# Nanobody mutations at the interface with a Nitrospirota nucleotidyl transferase domain

The starting design was a 121-residue nanobody (VHH) directed at a polymerase nucleotidyl transferase domain-containing protein from Nitrospirota. The target sequence may represent just one domain of that protein.

Target: MEVKKTIDIQKLIKICRRHKINFLAIFGSYARGDYSEKSDLDLLIRFSEEVDDEITLLDFVGIEQELSEELQVKVDLLTEDSISPYIKKYIMDDLKVIYNEG

Starting design: QVQLVESGGGLVQPGGSLRLSCAASGINARIPTMGWYRQAPGKQRELVARSQDSGSTNYADSVKGRFTISRDNDKSTVYLQMNSLKPEDTAVYYCNINYIDYRTGLLELSWGQGTQVTVSS

Computed backbone of the complex, before any changes:
């Protein structure tokens, strides 16, 4: 049985690059292939050094909202340095790397 | 368009073994996540085993130590070796593939048609 929702990866890449994200991976149900229509799209990212120290919480939420709107799915955005040690193994086991331009 | 062809199901006595195969064709993608699921009559489909892009594997508790997922990336094929089969393993087994199709730019999930496994005492 196919799930109806698909994710436009080229649009995801384009938006992330515009915000100077140089590492992008999917994890969670979309990476595992067990997602439903209600599943969040979980993304792991890293900003380039050029902008990393300047990203505010408002900037971060704004990027997350833009991605959600453009991709028509609720996006949960997580940075590498904000990973809880309690969930790190689970994230890394699922990881589907889209690009790494570091 | 990806097509999945499952094989290797059948009737087996308890304690027996079967090896399921799922061959994917039409893939234009990076190494995909491939998995096996099963559905018994009147029950929901459940994960049996998954082989991730990373090489990580994950198993349902009910099959750990008895089933082994493996893959041959050159043949775009995933296998499920099922040992020490029990009547409760009776189900239709489905493979799936979760991949990025760079031609279309979409993250897609495709399922096979299923293969019946029956363990009868």
């Amino acid at each position: 049985m196919e799930v109806k929702k698909t994710i436009d990866i080229q649009k995801l890449i384009k938006i992330c690059r515009r915000h100077k994200i140089n590492f992008l991976a999917i994890f969670g149900s979309y990476a595992r292939g067990d997602y439903s229509e209600k599943s969040d799209l979980d993304l792991l990212i890293r900003f380039s050094e050029e902008v990393d120290d300047e990203i505010t919480l408002l900037d971060f939420v704004g990027i997350e909202q833009e991605l959600s709107e453009e991709l028509q799915v609720k996006v949960d955005l997580l940075t590498e340095d904000s990973i809880s040690p309690y969930i790190k193994k689970y994230i890394m086991d699922d990881l589907k790397v889209i690009y790494n331009e570091g | 368009q990806v097509q999945l062809v499952e094989s290797g199901g059948g009737l087996v006595q308890p304690g027996g073994s079967l090896r399921l195969s799922c061959a994917a064709s039409g893939i234009n993608a990076r190494i995909p996540t491939m998995g096996w699921y099963r559905q018994a009559p009147g029950k929901q489909r459940e994960l049996v085993a998954r082989s991730q892009d990373s090489g990580s594997t994950n198993y349902a508790d009910s099959v750990k130590g008895r089933f082994t997922i493996s893959r041959d990336n050159d043949k775009s094929t995933v296998y499920l070796q099922m040992n020490s089969l029990k009547p409760e393993d009776t189900a239709v087994y489905y493979c799936n593939i979760n991949y990025i199709d760079y031609r279309t730019g979409l993250l897609e999930l495709s399922w096979g048609q299923g293969t019946q496994v029956t363990v009868s005492s």

All structures and binding outcomes described here were computed, and none was measured. Numbering is sequential along each chain rather than by an antibody scheme. Target residues are always labelled as such, and all others belong to the nanobody.

In the starting model, CDR3 ran along target residues I7 to I9, pairing with their backbone, and also reached target Y30, G33, Y35 and K96. T33 of CDR1 lay against target A31, R32 and K96. CDR2 made mostly polar contacts with target R32, D34, D94 and K96. Each trial was compared with the baseline, the best design up to that point.

## CDR1 and CDR2 around target K96

Trial 1 made the mutation D53E in CDR2, where the aspartate formed a salt bridge with target K96. Predicted affinity was essentially unchanged, and the baseline stayed as it was. The glutamate kept the bridge and also packed against the lysine, so either acid appeared to serve in this setting.

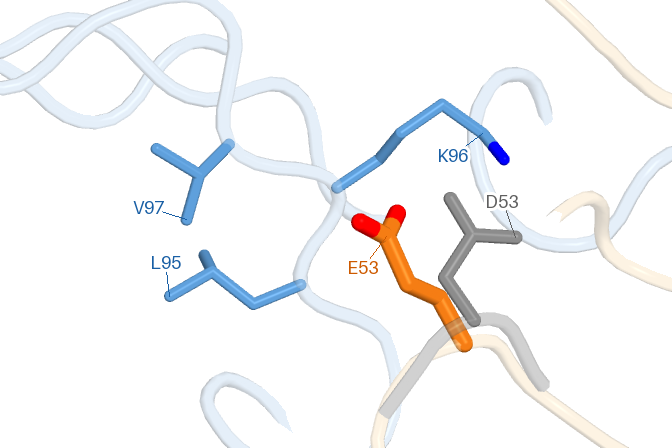
D53E near target L95, K96 and V97, with the old side chain gray, the new one orange and target residues blue. These views use one predicted model apiece and draw its polar contacts as dashes; the text goes by what most predictions agree on, which may be fewer bonds.

Trial 2 combined T33V+Q52H. T33 had hydrogen-bonded to target K96 and the backbone of target A31 while resting on target R32, and Q52 had hydrogen-bonded to target D94. The variant ranked far lower and was set aside. It could not be placed reliably on the target. Valine cannot make threonine's side-chain hydrogen bonds, but this trial did not separate the two mutations.

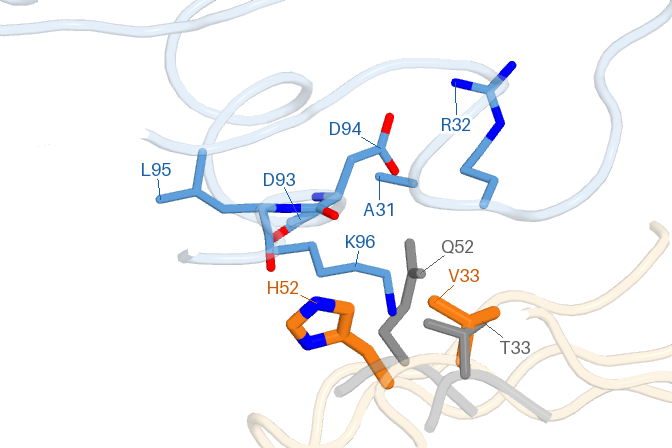
T33V+Q52H laid onto the earlier pose, near target A31, R32, D94 and K96.

## CDR3 and CDR1 beside target A31 and G33

Trial 3 introduced N98L+Y102K in CDR3. N98 had packed against target G33 and made hydrogen bonds to its backbone and to target K96, whereas Y102 had no persistent contact. Predicted affinity increased greatly, and this design became the baseline. L98 packed against target A31, G33 and K96, K102 only grazed target Q10, and T33 lost its bond to target A31. A nonpolar side chain filling the space beside the small alanine and glycine is a plausible explanation, although neither mutation was tested alone.

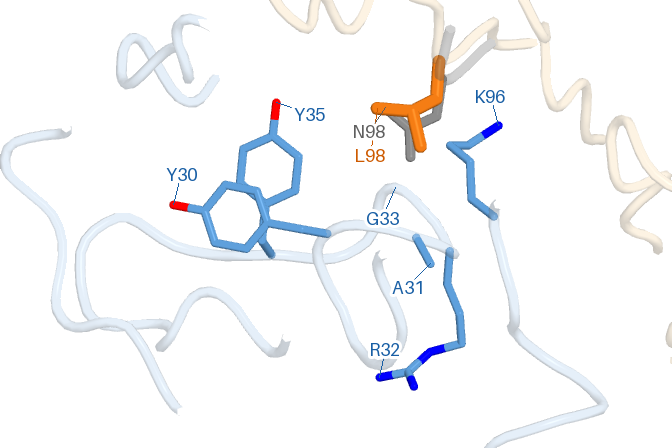
N98L among target Y30, A31, R32, G33, Y35 and K96.

Trial 4 tested T33V by itself, at a threonine that still hydrogen-bonded to target K96. Predicted affinity decreased sharply, and the mutation was discarded. No dependable binding pose emerged. Because valine is close to threonine in size and shape, the missing hydroxyl was the likely cause.

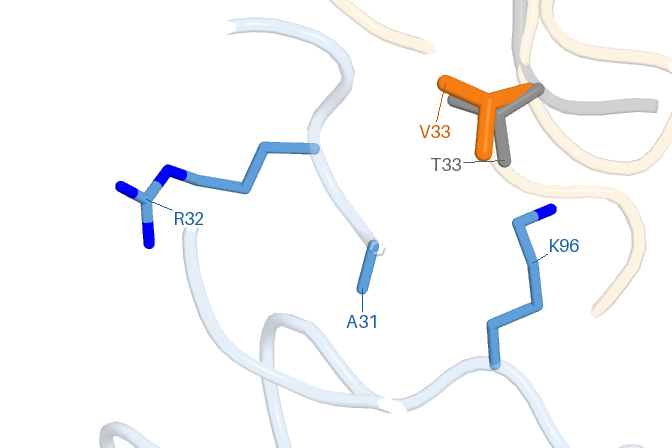
T33V superimposed on the earlier pose, with target A31, R32 and K96.

## Loop contacts from target I7 to I98

Trial 5 paired R103H+L107W. R103 only brushed target Q10, while L107 made a backbone hydrogen bond with target I7 and nestled against target I7, I9 and Y30. This pair ranked far below the baseline and was dropped. Its position on the target was uncertain. Tryptophan may have been too large for the hydrophobic site, though R103H could have contributed.

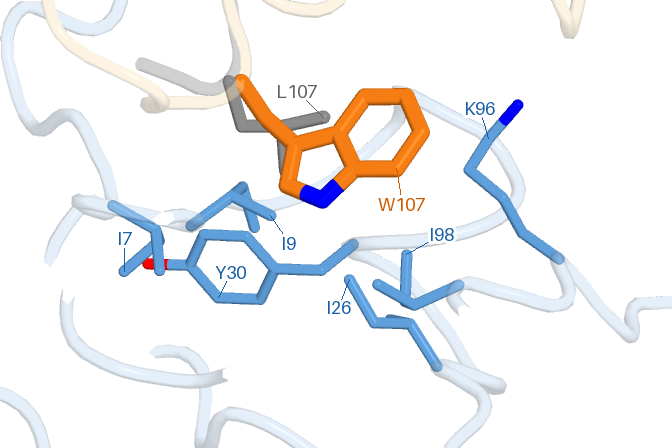
L107W laid onto the earlier pose, near target I7, I9, I26 and Y30.

In trial 6, R30Y+L98R replaced a CDR1 arginine bonded to the backbone of target I98, along with the leucine packed against target A31, G33 and K96. A large decrease in predicted affinity followed, and neither mutation was kept. The modelled complex was unreliable. An arginine at 98 would put positive charge beside target K96, and a tyrosine at 30 might not reproduce the hydrogen bond. Either could have been responsible.

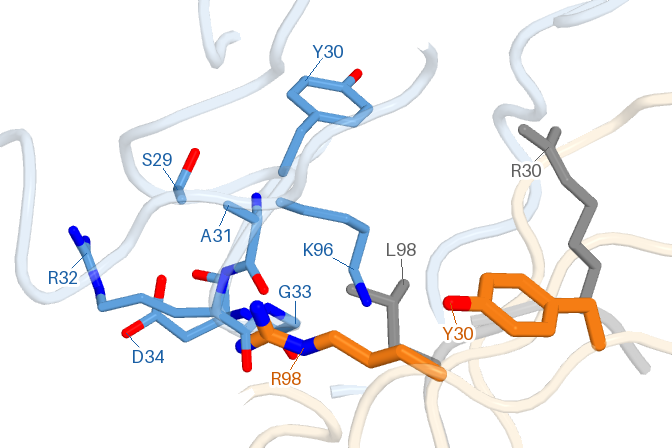
R30Y+L98R placed on the earlier pose, with target S29 through D34 and K96.

Trial 7 examined I31W+D53E. I31 had packed against target K96 and bonded to it through its own backbone, and D53 supplied the salt bridge to that lysine. The design ranked much lower, leaving the baseline in place. W31 retained the isoleucine's contacts and reached target I98, but E53 had no lasting contact. The lost bridge may have outweighed the added packing. Since D53E alone had been neutral in the starting design, the tryptophan or the changed baseline may have affected its position.

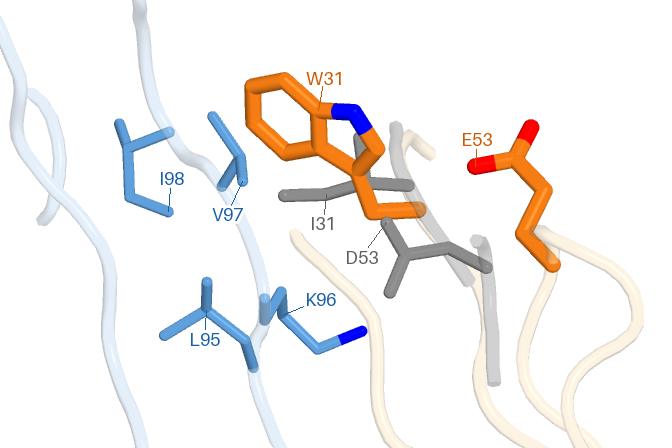
I31W+D53E beside target L95, K96, V97 and I98.

Trial 8 put L107N at the leucine that lay against target I7, I9 and Y30. Predicted affinity decreased steeply, so the leucine stayed. The variant found no convincing pose. Asparagine is similar in size but polar, which suggests that this site needed a nonpolar side chain.

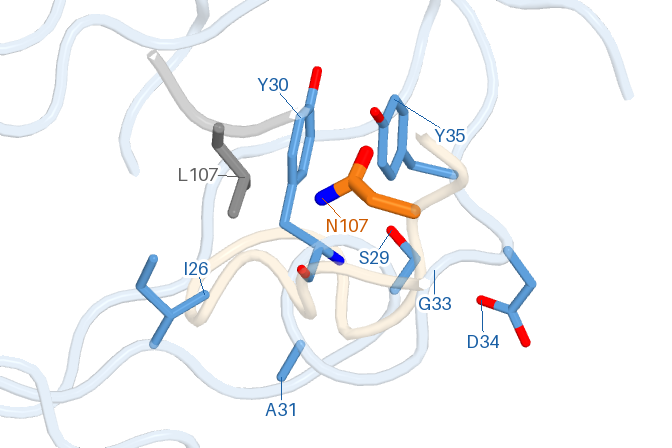
L107N overlaid on the earlier pose, with target I26, Y30, A31 and Y35.

Trial 9 applied I100W+L106N, where I100 had packed against target I9 and L106 against target T6 and D8. The variant ranked far lower and was not pursued. With no trustworthy pose, the cause remained open: tryptophan might have crowded target I9, or asparagine might have weakened the packing at 106.

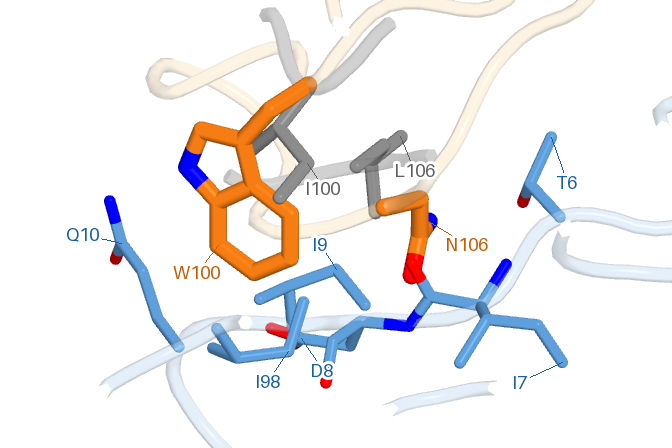
I100W+L106N laid onto the earlier pose, near target T6 through Q10 and I98.

Trial 10 combined D53E+T104L, altering the salt-bridge partner of target K96 and a threonine in marginal contact with target Q10. Predicted affinity again decreased substantially, and the baseline stood. E53 only skimmed the lysine, and L104 made no stable contact. E108 gained packing against target T6, but R30 lost its bond to target I98 and I31 let go of target K96. Loosening around the lysine probably mattered, though it could not be assigned to one mutation.

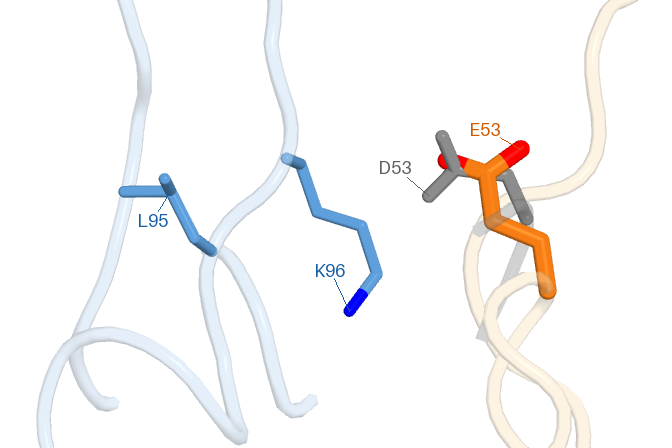
D53E next to target L95 and K96.

## CDR3 packing and the neighbouring CDR2 contacts

Trial 11 made the single mutation L98F, at the side chain resting on target A31, G33 and K96. It ranked far lower, and the leucine was retained. The resulting pose was doubtful. Phenylalanine is also hydrophobic, so its larger, rigid ring was the likely problem.

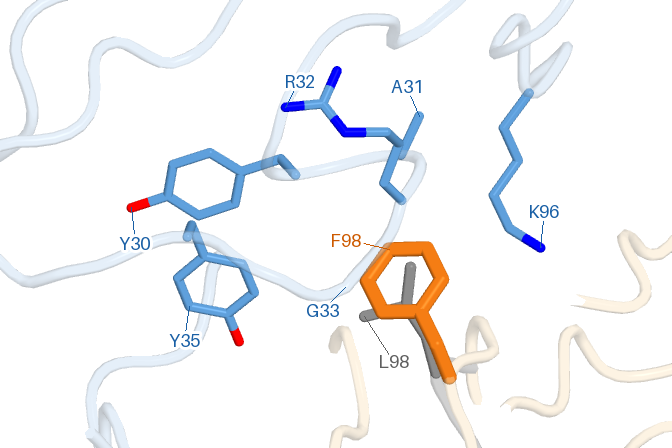
L98F with target Y30, A31, R32, G33, Y35 and K96.

Trial 12 introduced L106F+L109V. L106 had contacted target T6 and D8, and L109 target G33 and Y35. The pair caused a large decrease in predicted affinity and was not carried forward. Both new residues kept those partners, and F106 added target I7, but the nanobody shifted. R50 traded its backbone partner from target R32 to A31, R30 lost target I98, and Q52 bonded to the backbone of target L95. K64 also came near the like-charged target K89. The displacement may have cost more than the local packing offered.

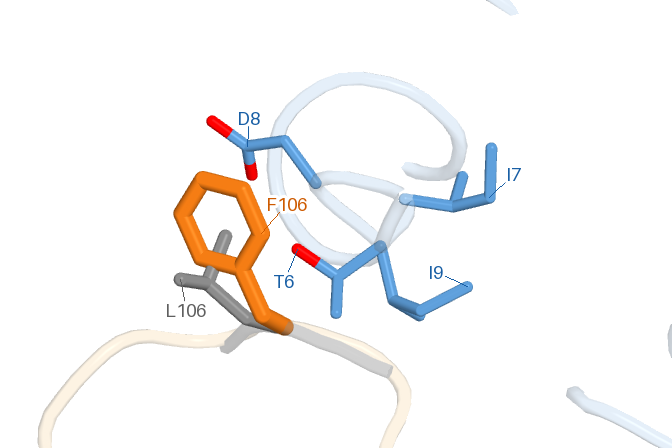
L106F alongside target T6, I7, D8 and I9.

Trial 13 tested R50Q+L107S. R50 had formed a salt bridge with target D34 and lain against target R32, bonding to its backbone despite their like charges. L107 had packed against target I7, I9 and Y30. The design ranked much lower and was set aside. In a shifted pose, Q50 hydrogen-bonded to target L95 and K96, while S107 bonded to the backbone of target I7 but packed only against target I9. I31 lost contact with target K96, and Y37 replaced T33 as a hydrogen-bond partner of that lysine. The new polar contacts apparently did not compensate for the lost salt bridge and packing.

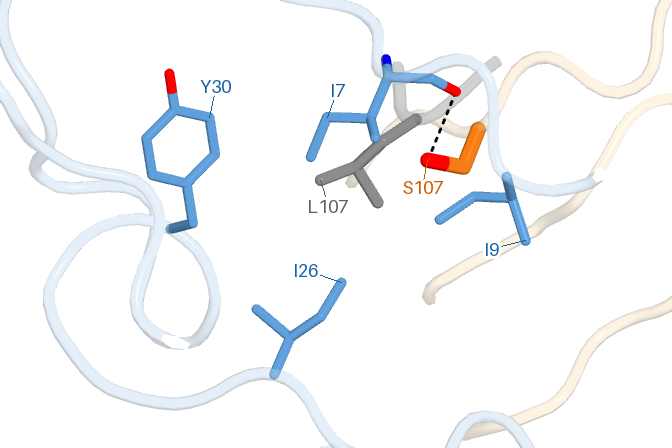
L107S near target I7, I9, I26 and Y30.

In trial 14, N96Y replaced a CDR3 asparagine that lightly touched target G33. Predicted affinity decreased, and the baseline was unchanged. Y96 only grazed target R32. R50 gave up its bonds to target R32 and D34 for a salt bridge with target D94, R30 lost target I98, and G105 gained a backbone bond with target Q10. The ring may have disturbed its neighbours while adding little itself.

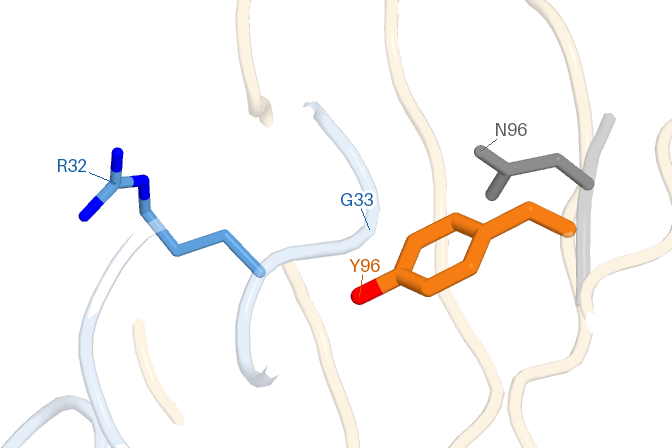
N96Y beside target R32 and G33.

Trial 15 tried L107Y at the leucine contacting target I7, I9 and Y30. This variant ranked far lower and was discarded. It could not be positioned with confidence. Together with the tryptophan, asparagine and serine variants, it suggested that the site favored a medium-sized aliphatic side chain.

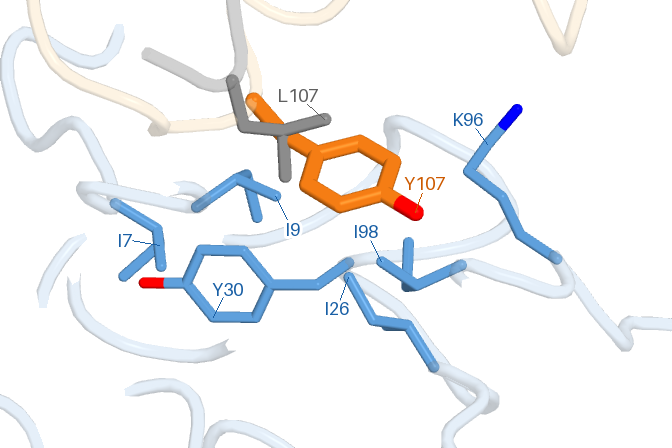
L107Y superimposed on the earlier pose, near target I7, I9, I26 and Y30.

## The CDR loops at target Q10 and K96

Trial 16 combined P32L+G105Q. P32 of CDR1 had made only slight contact with target K96, and G105 of CDR3 shared a backbone hydrogen bond with target I9. Predicted affinity increased, and both mutations entered the baseline. L32 packed against target K96, while Q105 kept the backbone bond and packed against target Q10. T33 regained its contacts with target A31 and R32, R30 moved its bond from target I98 to V97, and I31 released target K96. Either the added packing or the resettling of CDR1 could explain the gain, and the individual contributions were not resolved.

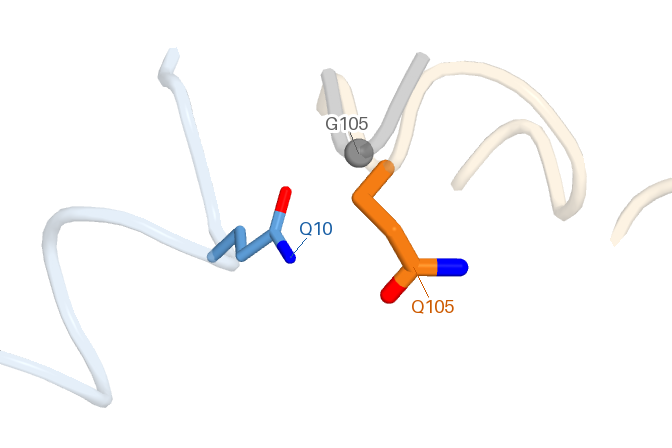
G105Q next to target Q10.

Trial 17 made Q52H alone, at a glutamine that now hydrogen-bonded to target D94, K96 and the backbone of target D93. The variant ranked higher and became the baseline. H52 kept only the bond to target K96, but T33 and the backbone of L32 gained bonds to that lysine. D53 stopped packing against it while keeping the salt bridge. Histidine may have let these neighbours arrange themselves better around the lysine. The result also pointed to T33V as the likelier liability in trial 2, although the backgrounds differed.

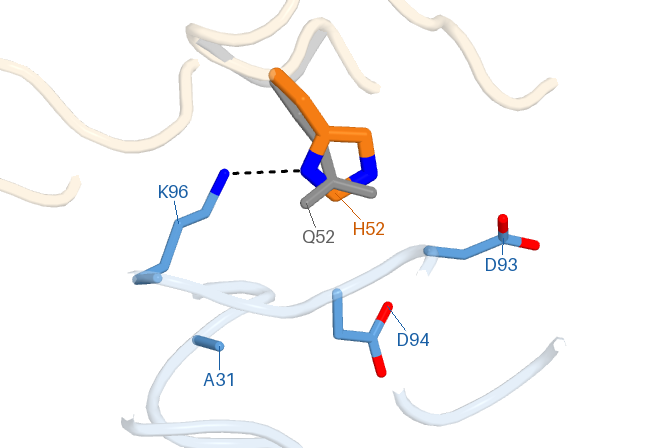
Q52H near target A31, D93, D94 and K96.

## The resulting interface

The best design overall carried P32L+Q52H+N98L+Y102K+G105Q. It ranked far higher than the starting design, and its interface was predicted with confidence.

Final design: QVQLVESGGGLVQPGGSLRLSCAASGINARILTMGWYRQAPGKQRELVARSHDSGSTNYADSVKGRFTISRDNDKSTVYLQMNSLKPEDTAVYYCNILYIDKRTQLLELSWGQGTQVTVSS

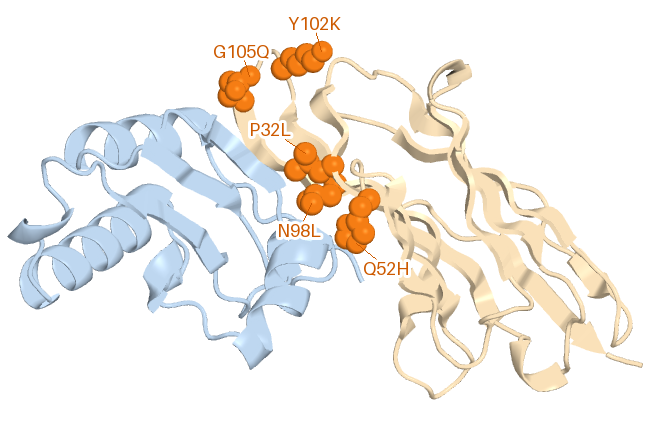
The whole final complex, with the target pale blue, the nanobody pale orange and side chains that differ from the start as orange spheres.

The predictions favored a binder that surrounded target K96 with complementary groups: a hydroxyl at 33, histidine at 52, aspartate at 53, and packing plus a backbone bond from L32. Nearby, they favored leucine at 98 against target A31 and G33, the small polar N96 beside target G33, and arginine at 50 reaching target R32 and D34.

Along target I7 to I9, they favored backbone pairing from positions 105 and 107, with leucine at 107 packed against both isoleucines. I100, L106 and L109 supplied further aliphatic packing, though these were only varied in pairs.

The changes to avoid, according to the predictions, were removing the hydroxyl at 33, placing a polar or aromatic residue at 107, and adding aromatic bulk at 96 or 98. Glutamate at 53 offered no predicted advantage, and extra local contacts did not help when established ones were lost in a shifted pose.